# Designing an antibody Fv against a DUF222 protein

The target is a DUF222 domain-containing protein from Amycolatopsis, possibly just one domain of it.

Target sequence: MTVQHHLIDDACAEVGERLAGEFAGWLSPAAVGHIVRAAARDLDGQIVPEALGEMLHRLAGFRIARLVGATHGTYQPSRDHAWTP

Starting Fv: VH: QVQLVQSGAEVKKPGASVKVSCKASGYTFTNQFLNWMRQAPGQGLEWMGWILVVDGLTTYADKFQGRVTFTLDTSISTAYMELSRLRSDDTAVYYCARSQFGRQPGRNGIDIWGQGTLVTVSS VL: DVVMTQSPLSLPVTLGQPASISCRSSQSLLFNKRNNYLHWYLQKPGQSPQLLIYLASNRASGVPDRFSGSGSGTDFTLKISRVEAEDVGVYYCMQNYSEQPTFGQGTKLEIK

Folding the sequences together gives this model.
């Protein structure tokens, strides 16, 4: 396992846990984890390693929020999730 | 009425492929993960993976990675599961089933199942 | 993979008597000290599985109140307070905490 793969796995686990908490009434942790790993694959090679966690949270969170909003009307995550408008 | 209707039973030889369809009706097709499970005769349920219908994003169970493919035809509200390089131990009933998004926790599970499609793999 | 272990695998019960089915997971299914991502299904003879209990303890719509679920973390129980003839079938627990959802082996409930 390369150093980059270890960092990606850790970031996915941390971001997945946080987003699963935010969207607990909407998606299971399994579903959130799926979406987070897909976002991580899309970011691979696009950003510096130290920015991975923040960018992953923003991208995956945006995708889940859009999915939830398109399905059941407008949903806005709490600002205490560090989401910026 | 809300339902998932699957294609009919299939008999295949080892080495062949099978493609099972799953047509949704009575609800919005894109508002779900569609799961695929199988159940060998007299055995328990095994999760094969799912597809997020709105964007086609797939997850395959590790056991089936490389042999299974999920696809969609959204114009007819239909999902497909294709399993290749069939073996006799792939003989099973195959199910599609939905997991919906929802404000209420009850939608975190798999709630609507298709009727199942028997696939028999024999020489 | 998260391994789900059910006991007993075969459960003969007299009509009107209680029944209890155990499900144990190889890791905790408790998320955020709040929700257990464990669900129960019944597959009646010749039918597809149907959801009975979601998130360990919540009855799905239309499920009779003689069915109840309890437990947390790694140990879960499904109880039927009075078994009826229509309750015959195979009961499965399933977890969707991990990215690889898994089912227990099943418990076959029969009237003896």
């Amino acid at each position: 396992m390369t150093v980059q793969h270890h960092l990606i796995d850790d970031a996915c686990a941390e971001v997945g846990e946080r987003l699963a908490g935010e969207f607990a009434g909407w998606l299971s942790p399994a579903a959130v984890g799926h979406i987070v790993r897909a976002a991580a694959r899309d970011l691979d090679g696009q950003i510096v390693p130290e920015a991975l966690g923040e960018m992953l949270h923003r991208l995956a969170g945006f995708r889940i929020a859009r999915l939830v909003g398109a399905t059941h009307g407008t949903y806005q995550p709490s600002r205490d999730h560090a989401w910026t408008p | 009425q809300v339902q998932l209707v699957q294609s009919g039973a299939e008999v295949k030889k080892p080495g062949a492929s099978v493609k099972v369809s799953c047509k949704a009706s009575g609800y919005t097709f894109t508002n779900q993960f569609l799961n695929w499970m199988r159940q060998a005769p007299g055995q328990g349920l095994e999760w094969m993976g799912w597809i997020l219908v709105v964007d086609g994003l797939t997850t395959y169970a590790d056991k089936f990675q490389g042999r299974v493919t999920f696809t969609l035809d959204t114009s007819i509200s239909t999902a497909y599961m294709e399993l290749s390089r069939l073996r006799s131990d792939d003989t099973a009933v195959y199910y599609c089933a939905r997991s919906q998004f929802g404000r209420q926790p009850g939608r975190n599970g798999i709630d609507i199942w298709g009727q199942g499609t028997l696939v028999t793999v024999s020489s | 993979d998260v391994v789900m272990t059910q006991s007993p695998l075969s459960l003969p019960v007299t009509l009107g008597q209680p029944a209890s089915i155990s499900c144990r997971s190889s890791q905790s299914l408790l998320f955020n000290k709040r929700n257990n991502y464990l669900h129960w299904y019944l597959q009646k003879p010749g039918q597809s599985p149907q959801l009975l209990i979601y998130l360990a303890s919540n009855r799905a719509s239309g499920v009779p109140d003689r069915f109840s679920g309890s437990g947390s973390g790694t140990d879960f129980t499904l109880k039927i307070s009075r078994v009826e003839a229509e309750d015959v079938g195979v009961y499965y627990c399933m977890q969707n905490y991990s990215e690889q959802p898994t089912f227990g082996q099943g418990t076959k409930l029969e009237i003896k």

The site centres on a target loop at W26, L27 and S28 and the helix that follows, with L67 and T71 on another helix nearby. Binder residues carry the prefix VH or VL, target residues have none, and numbering is sequential along each chain. Every structure and binding outcome here is predicted by computation rather than measured. Each variant is made from, and compared with, the best design so far, called the template.

## VH G102->W and VH R107->N

Do VH G102->W and VH R107->N hurt binding?

Prediction: Yes, they hurt it, and the template stays. In CDR-H3, VH G102 forms a backbone-to-backbone hydrogen bond with W26, while VH R107 has no stable contact. The variant cannot be placed reliably on the target. Glycine may allow a close approach or backbone shape that tryptophan cannot, though neither mutation is tested alone.

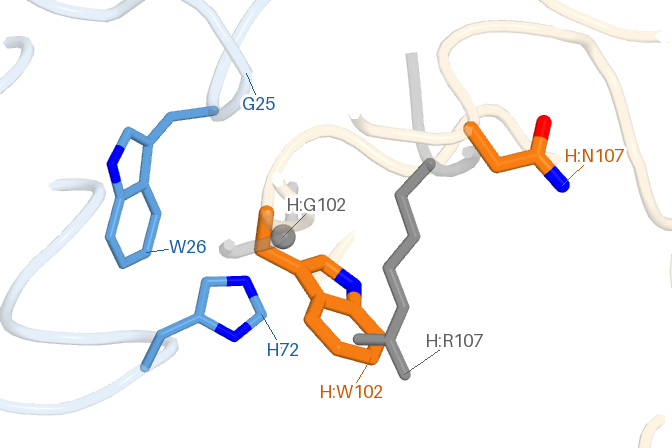
VH G102->W and VH R107->N, with old side chains in gray, new ones in orange, and target G25, W26 and H72 in blue. The close-ups each come from a single predicted structure, whose polar contacts are dashed; a bond that most other predictions lack is treated as absent in the text.

## VL N96->Q, VL Y97->W and VL S98->V

How do VL N96->Q, VL Y97->W and VL S98->V look for binding?

Prediction: Poor; binding deteriorates, so the template is kept. In CDR-L3, VL Y97 bonds backbone to backbone with A30, and its two neighbours graze the S28 to A30 stretch. No dependable binding mode emerges afterwards. All three side chains grow, which may crowd the start of the target helix.

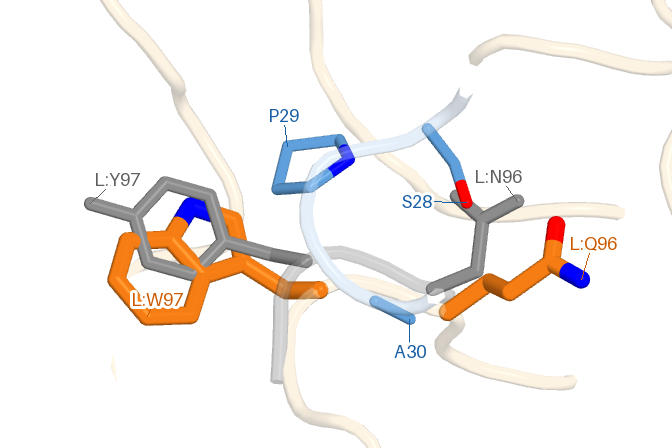
VL Y97->W and VL N96->Q beside target S28, P29 and A30.

## VH L52->Y, VH G102->Y and VH Q104->M

Does binding survive VH L52->Y, VH G102->Y and VH Q104->M intact?

Prediction: No, it weakens greatly, and the variant is dropped. In the template, VH L52 in CDR-H2 rests against L67, VH G102 bonds to W26, and VH Q104 makes no lasting contact. The new complex is too uncertain to interpret, but a ring in place of the glycine is again a plausible cause.

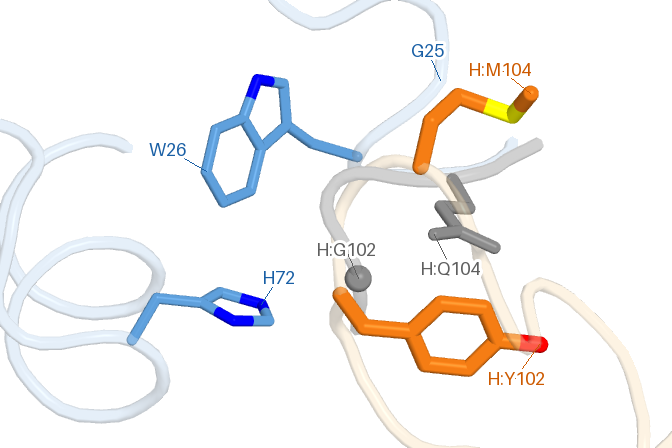
VH G102->Y and VH Q104->M with target G25, W26 and H72.

## VH W50->Q and VH F101->R

Suppose someone swaps in VH W50->Q and VH F101->R. Is that an upgrade for binding?

Prediction: No, a large downgrade, and the template stands. VH W50 in CDR-H2 covers A30, A31 and H34, while VH F101 in CDR-H3 lies against L27 and L67. The variant finds no convincing position, perhaps because polar side chains suit these largely nonpolar patches poorly.

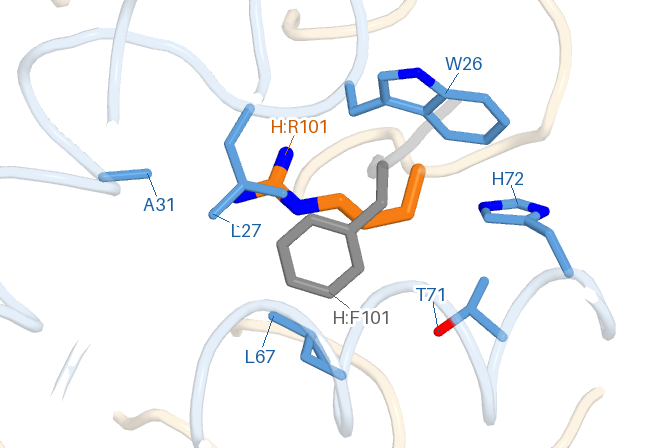
VH F101->R among target W26, L27, A31, L67, T71 and H72.

## VH F33->V, VH W50->N and VH G102->H

Can VH F33->V, VH W50->N and VH G102->H be regarded as beneficial for engaging the target?

Prediction: No, they are highly detrimental and are discarded. VH F33 in CDR-H1 meets A31, which VH W50 also covers. The mutated Fv has no reliable placement. Removing both rings probably strips packing from the helix, and histidine may disturb the backbone bond to W26.

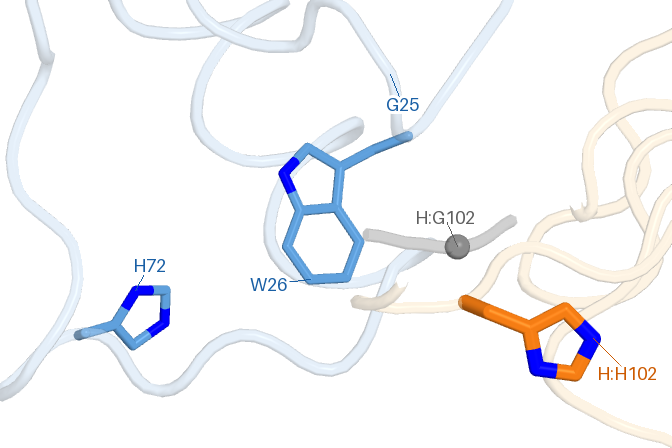
VH G102->H near target G25, W26 and H72.

## VH W50->I and VH G102->F

Do VH W50->I and VH G102->F hurt binding?

Prediction: Yes, severely, so the template remains. The packing on A30, A31 and H34 and the bond to W26 give way to an uncertain arrangement. Both replacements are hydrophobic, suggesting that shape matters more than greasiness at one or both positions.

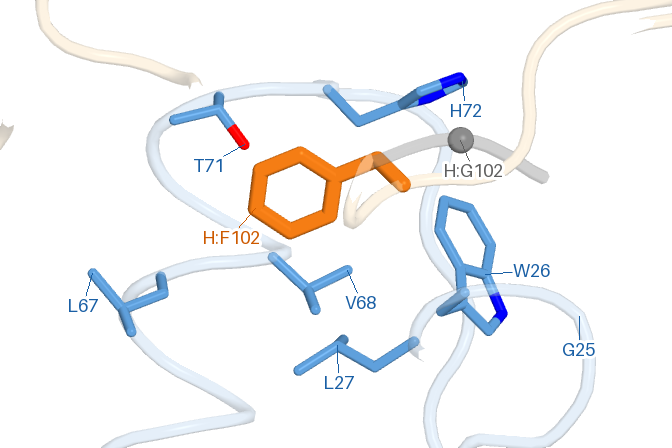
VH G102->F with target G25, W26, L27, L67, V68, T71 and H72.

## VH F101->Y and VL Y37->F

How do VH F101->Y and VL Y37->F look for binding?

Prediction: Unremarkable, with binding about unchanged and the template retained. VH Y101 keeps L67 and reaches T71, but gives up L27 and a backbone hydrogen bond to H72. In CDR-L1, VL F37 sits against S28 and P29 as the tyrosine does, so that hydroxyl seems dispensable. Nearby, VL F31 loses touch with E17.

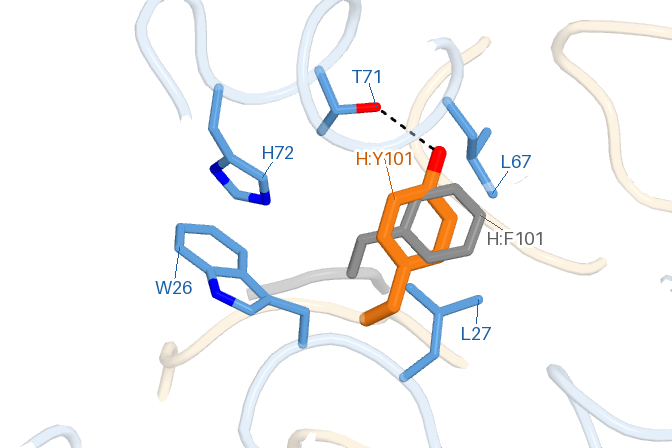
VH F101->Y among target W26, L27, L67, T71 and H72.

## VH F101->I, VH Q104->R and VH R107->G

Does binding survive VH F101->I, VH Q104->R and VH R107->G intact?

Prediction: Yes, and it improves, making this the new template. VH I101 still contacts L27 and L67, without the bond to H72, so these leucines apparently need no aromatic partner. The other two positions lack stable contacts before and after. The Fv shifts, and VH R103 gains a hydrogen bond to the A24 backbone. CDR-H3 may settle more comfortably, but no single mutation can take the credit.

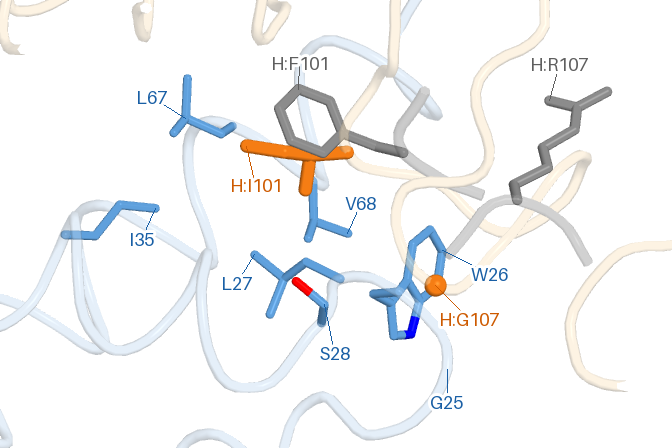
VH F101->I and VH R107->G with target G25, W26, L27, S28, I35, L67 and V68.

## VH N108->D and VL P101->L

Suppose someone swaps in VH N108->D and VL P101->L. Is that an upgrade for binding?

Prediction: Yes, an upgrade, and both join the template. In CDR-H3, VH N108 only leans on L27, whereas VH D108 also contacts S28 and hydrogen bonds to its backbone and side chain. Aspartate is a good acceptor for such groups. VL L101 brushes A30, where proline has no lasting contact.

Elsewhere, VH V54 meets L67, VH L57 meets R41 and the VL N96 backbone bonds to S28, while the bond to A24 disappears. Either mutation could underlie the gain.

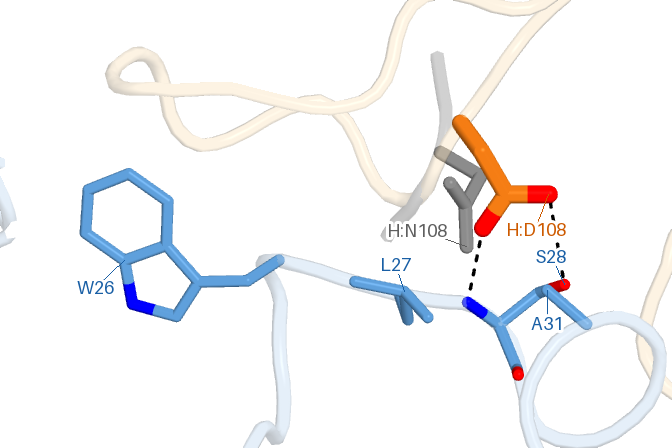
VH N108->D beside target W26, L27, S28 and A31.

## VH D108->N and VL L55->M

Can VH D108->N and VL L55->M be regarded as beneficial for engaging the target?

Prediction: No, they are inconsequential, and the template keeps its aspartate. VH N108 retains L27 and the bond to the S28 backbone but loses the other S28 contacts. Bonds from VH N31 to L67 and VL E99 to H34 also go. In CDR-L2, either side chain merely grazes G25. The aspartate's charge thus seems inessential, hinting that VL L101 contributes to the previous gain.

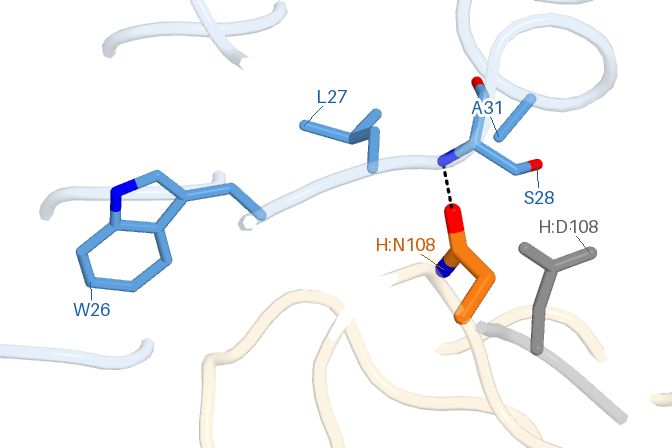
VH D108->N beside target W26, L27, S28 and A31.

## VH L57->D

Does VH L57->D hurt binding?

Prediction: No, it helps, and it enters the template. VH L57 in CDR-H2 lies against A38 and R41. VH D57 instead forms a salt bridge with R41 and nestles against H34, hydrogen bonding to it through both backbone and side chain. Farther off, VL E86 gains contact with P85 and VL E99 loses its bond to the H34 backbone. This lone mutation earns the credit, probably because a carboxylate complements this polar, positively charged helix face.

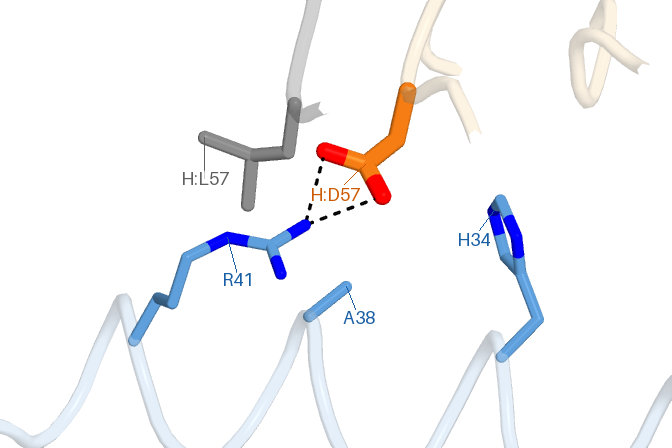
VH L57->D with target H34, A38 and R41.

## VH L52->Y and VH D57->Y

How do VH L52->Y and VH D57->Y look for binding?

Prediction: Poor; binding deteriorates, and neither is kept. VH Y52 contacts H34 and I35, as the leucine now does. VH Y57 rests on A38 and R41 and keeps its backbone bond to H34, but loses the salt bridge and side-chain hydrogen bond, a likely cause of the decline. VH N31 also loses its bonds to L67 and T71, and VH V54 leaves L67.

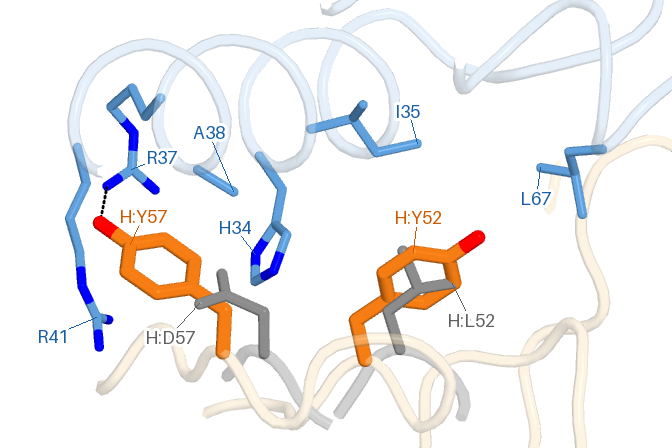
VH D57->Y and VH L52->Y with target H34, I35, R37, A38, R41 and L67.

## VH N31->T and VL S61->K

Does binding survive VH N31->T and VL S61->K intact?

Prediction: Yes, essentially intact, and the template stays. VH N31 in CDR-H1 hydrogen bonds to T71 and the L67 backbone, while threonine only skims them. VL S61 brushes the target's tail from D80 to W83, where lysine finds no hold. Some contacts with R37 and P85 vanish too. The contacts do not explain why these losses cost so little.

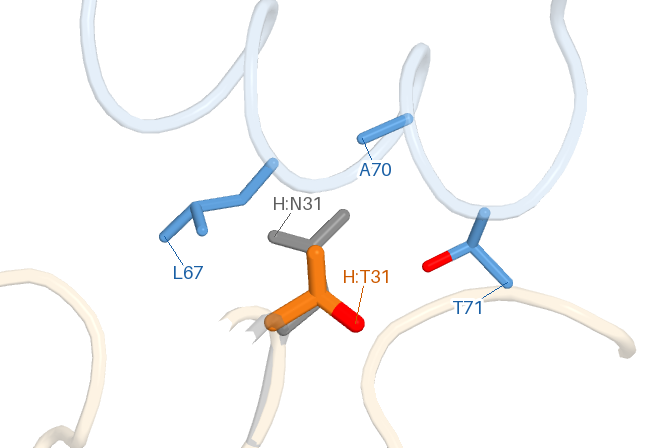
VH N31->T near target L67, A70 and T71, with the old binder superimposed on the new pose.

## VH N31->F, VH F33->T and VH W50->F

Suppose someone swaps in VH N31->F, VH F33->T and VH W50->F. Is that an upgrade for binding?

Prediction: No, a steep downgrade, leaving the template in place. VH F33 and VH W50 both press on A31 and H34, and the tryptophan also hydrogen bonds to H34. The variant yields no trustworthy complex. Shrinking this aromatic pair may be responsible, and phenylalanine cannot supply the side-chain hydrogen bonds of VH W50 or VH N31.

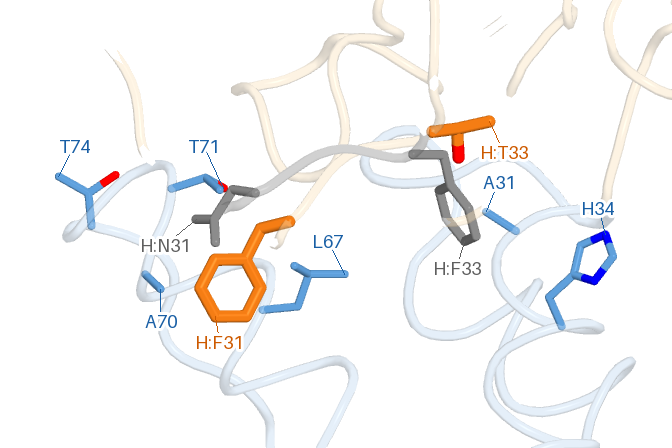
VH N31->F and VH F33->T with target A31, H34, L67, A70, T71 and T74.

## VH T59->L, VH I101->V and VH D111->K

Can VH T59->L, VH I101->V and VH D111->K be regarded as beneficial for engaging the target?

Prediction: No, they are detrimental and are not carried forward. VH L59 forfeits threonine's hydrogen bonds to H34 and R37. The shorter VH V101 loses L27, L67 and a backbone bond to T71. VH K111 removes a like-charge pairing with D80 but finds no partner. The Fv shifts, gaining contacts with G25, W26 and I35 while VH N31 loses its hydrogen bonds. The losses apparently outweigh any relief of repulsion.

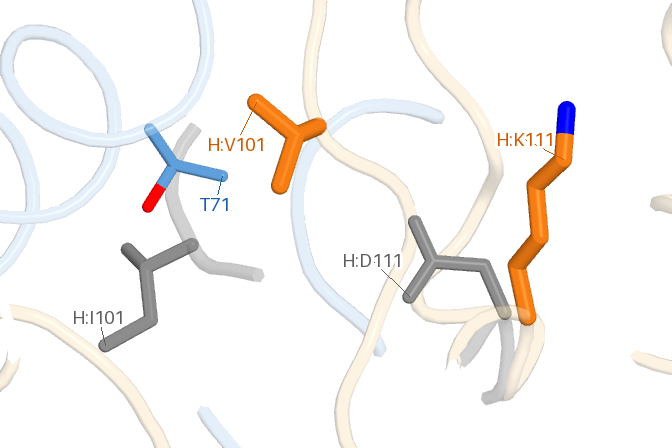
VH I101->V and VH D111->K with target T71, the old binder overlaid on the new pose.

## VH Y27->R and VL S61->D

Do VH Y27->R and VL S61->D hurt binding?

Prediction: No, binding is essentially unchanged, and the template is retained. Neither VH Y27 nor VH R27 in CDR-H1 steadily engages the target, and VL D61 loses serine's light touch on the tail. Some VL framework contacts with W83 and T84 disappear, while the VH G102 backbone gains a bond to H72. Those tail contacts may contribute little.

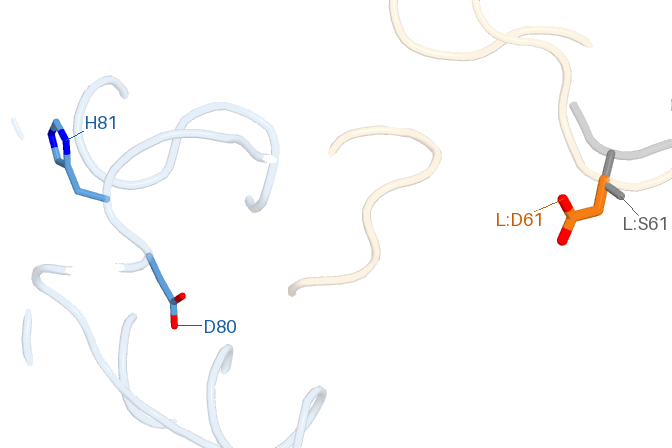
VL S61->D near target D80 and H81.

## The resulting design

The best design is the template established by VH L57->D. It also carries VH F101->I, VH Q104->R, VH R107->G, VH N108->D and VL P101->L. It is predicted to bind far better than the starting Fv, with a confidently modelled interface.

Final Fv: VH: QVQLVQSGAEVKKPGASVKVSCKASGYTFTNQFLNWMRQAPGQGLEWMGWILVVDGDTTYADKFQGRVTFTLDTSISTAYMELSRLRSDDTAVYYCARSQIGRRPGGDGIDIWGQGTLVTVSS VL: DVVMTQSPLSLPVTLGQPASISCRSSQSLLFNKRNNYLHWYLQKPGQSPQLLIYLASNRASGVPDRFSGSGSGTDFTLKISRVEAEDVGVYYCMQNYSEQLTFGQGTKLEIK

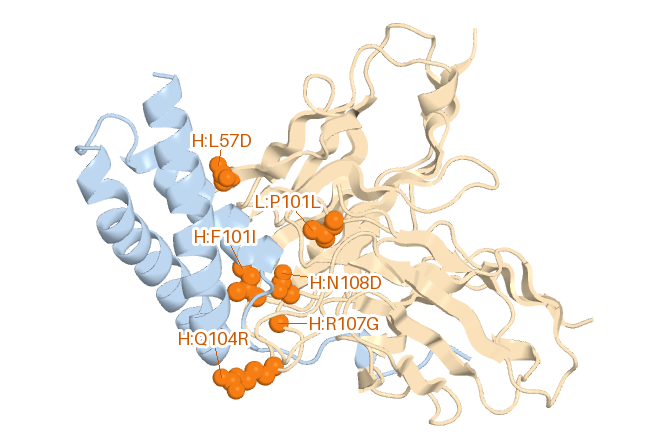
The whole final complex, with the target pale blue, the binder pale orange and side chains that differ from the start as orange spheres.

## What does this target want from a binder?

Along the helix from A30 to R41, the predictions favor aromatic packing followed by polar partners. VH F33 and VH W50 cover A31 and H34, VH T59 bonds to H34 and R37, and the acidic VH D57 and VL E99 pair with R41 and R37 respectively. Only VH D57 is supported by an isolated mutation.

At the target loop, they favor glycine at VH 102 against the W26 backbone, a hydrophobic side chain such as isoleucine at VH 101 spanning L27 and L67, and aspartate or asparagine at VH 108 beside S28. VL F31 and VL Y37 supply rings around P29, while the CDR-L3 backbone bonds to S28 and A30.

The predictions disfavor bulk at VH 102, smaller residues at VH 33 and VH 50, arginine or valine at VH 101, tyrosine at VH 57, leucine at VH 59 and enlargement of VL 96 to 98, though each warning comes from combined mutations.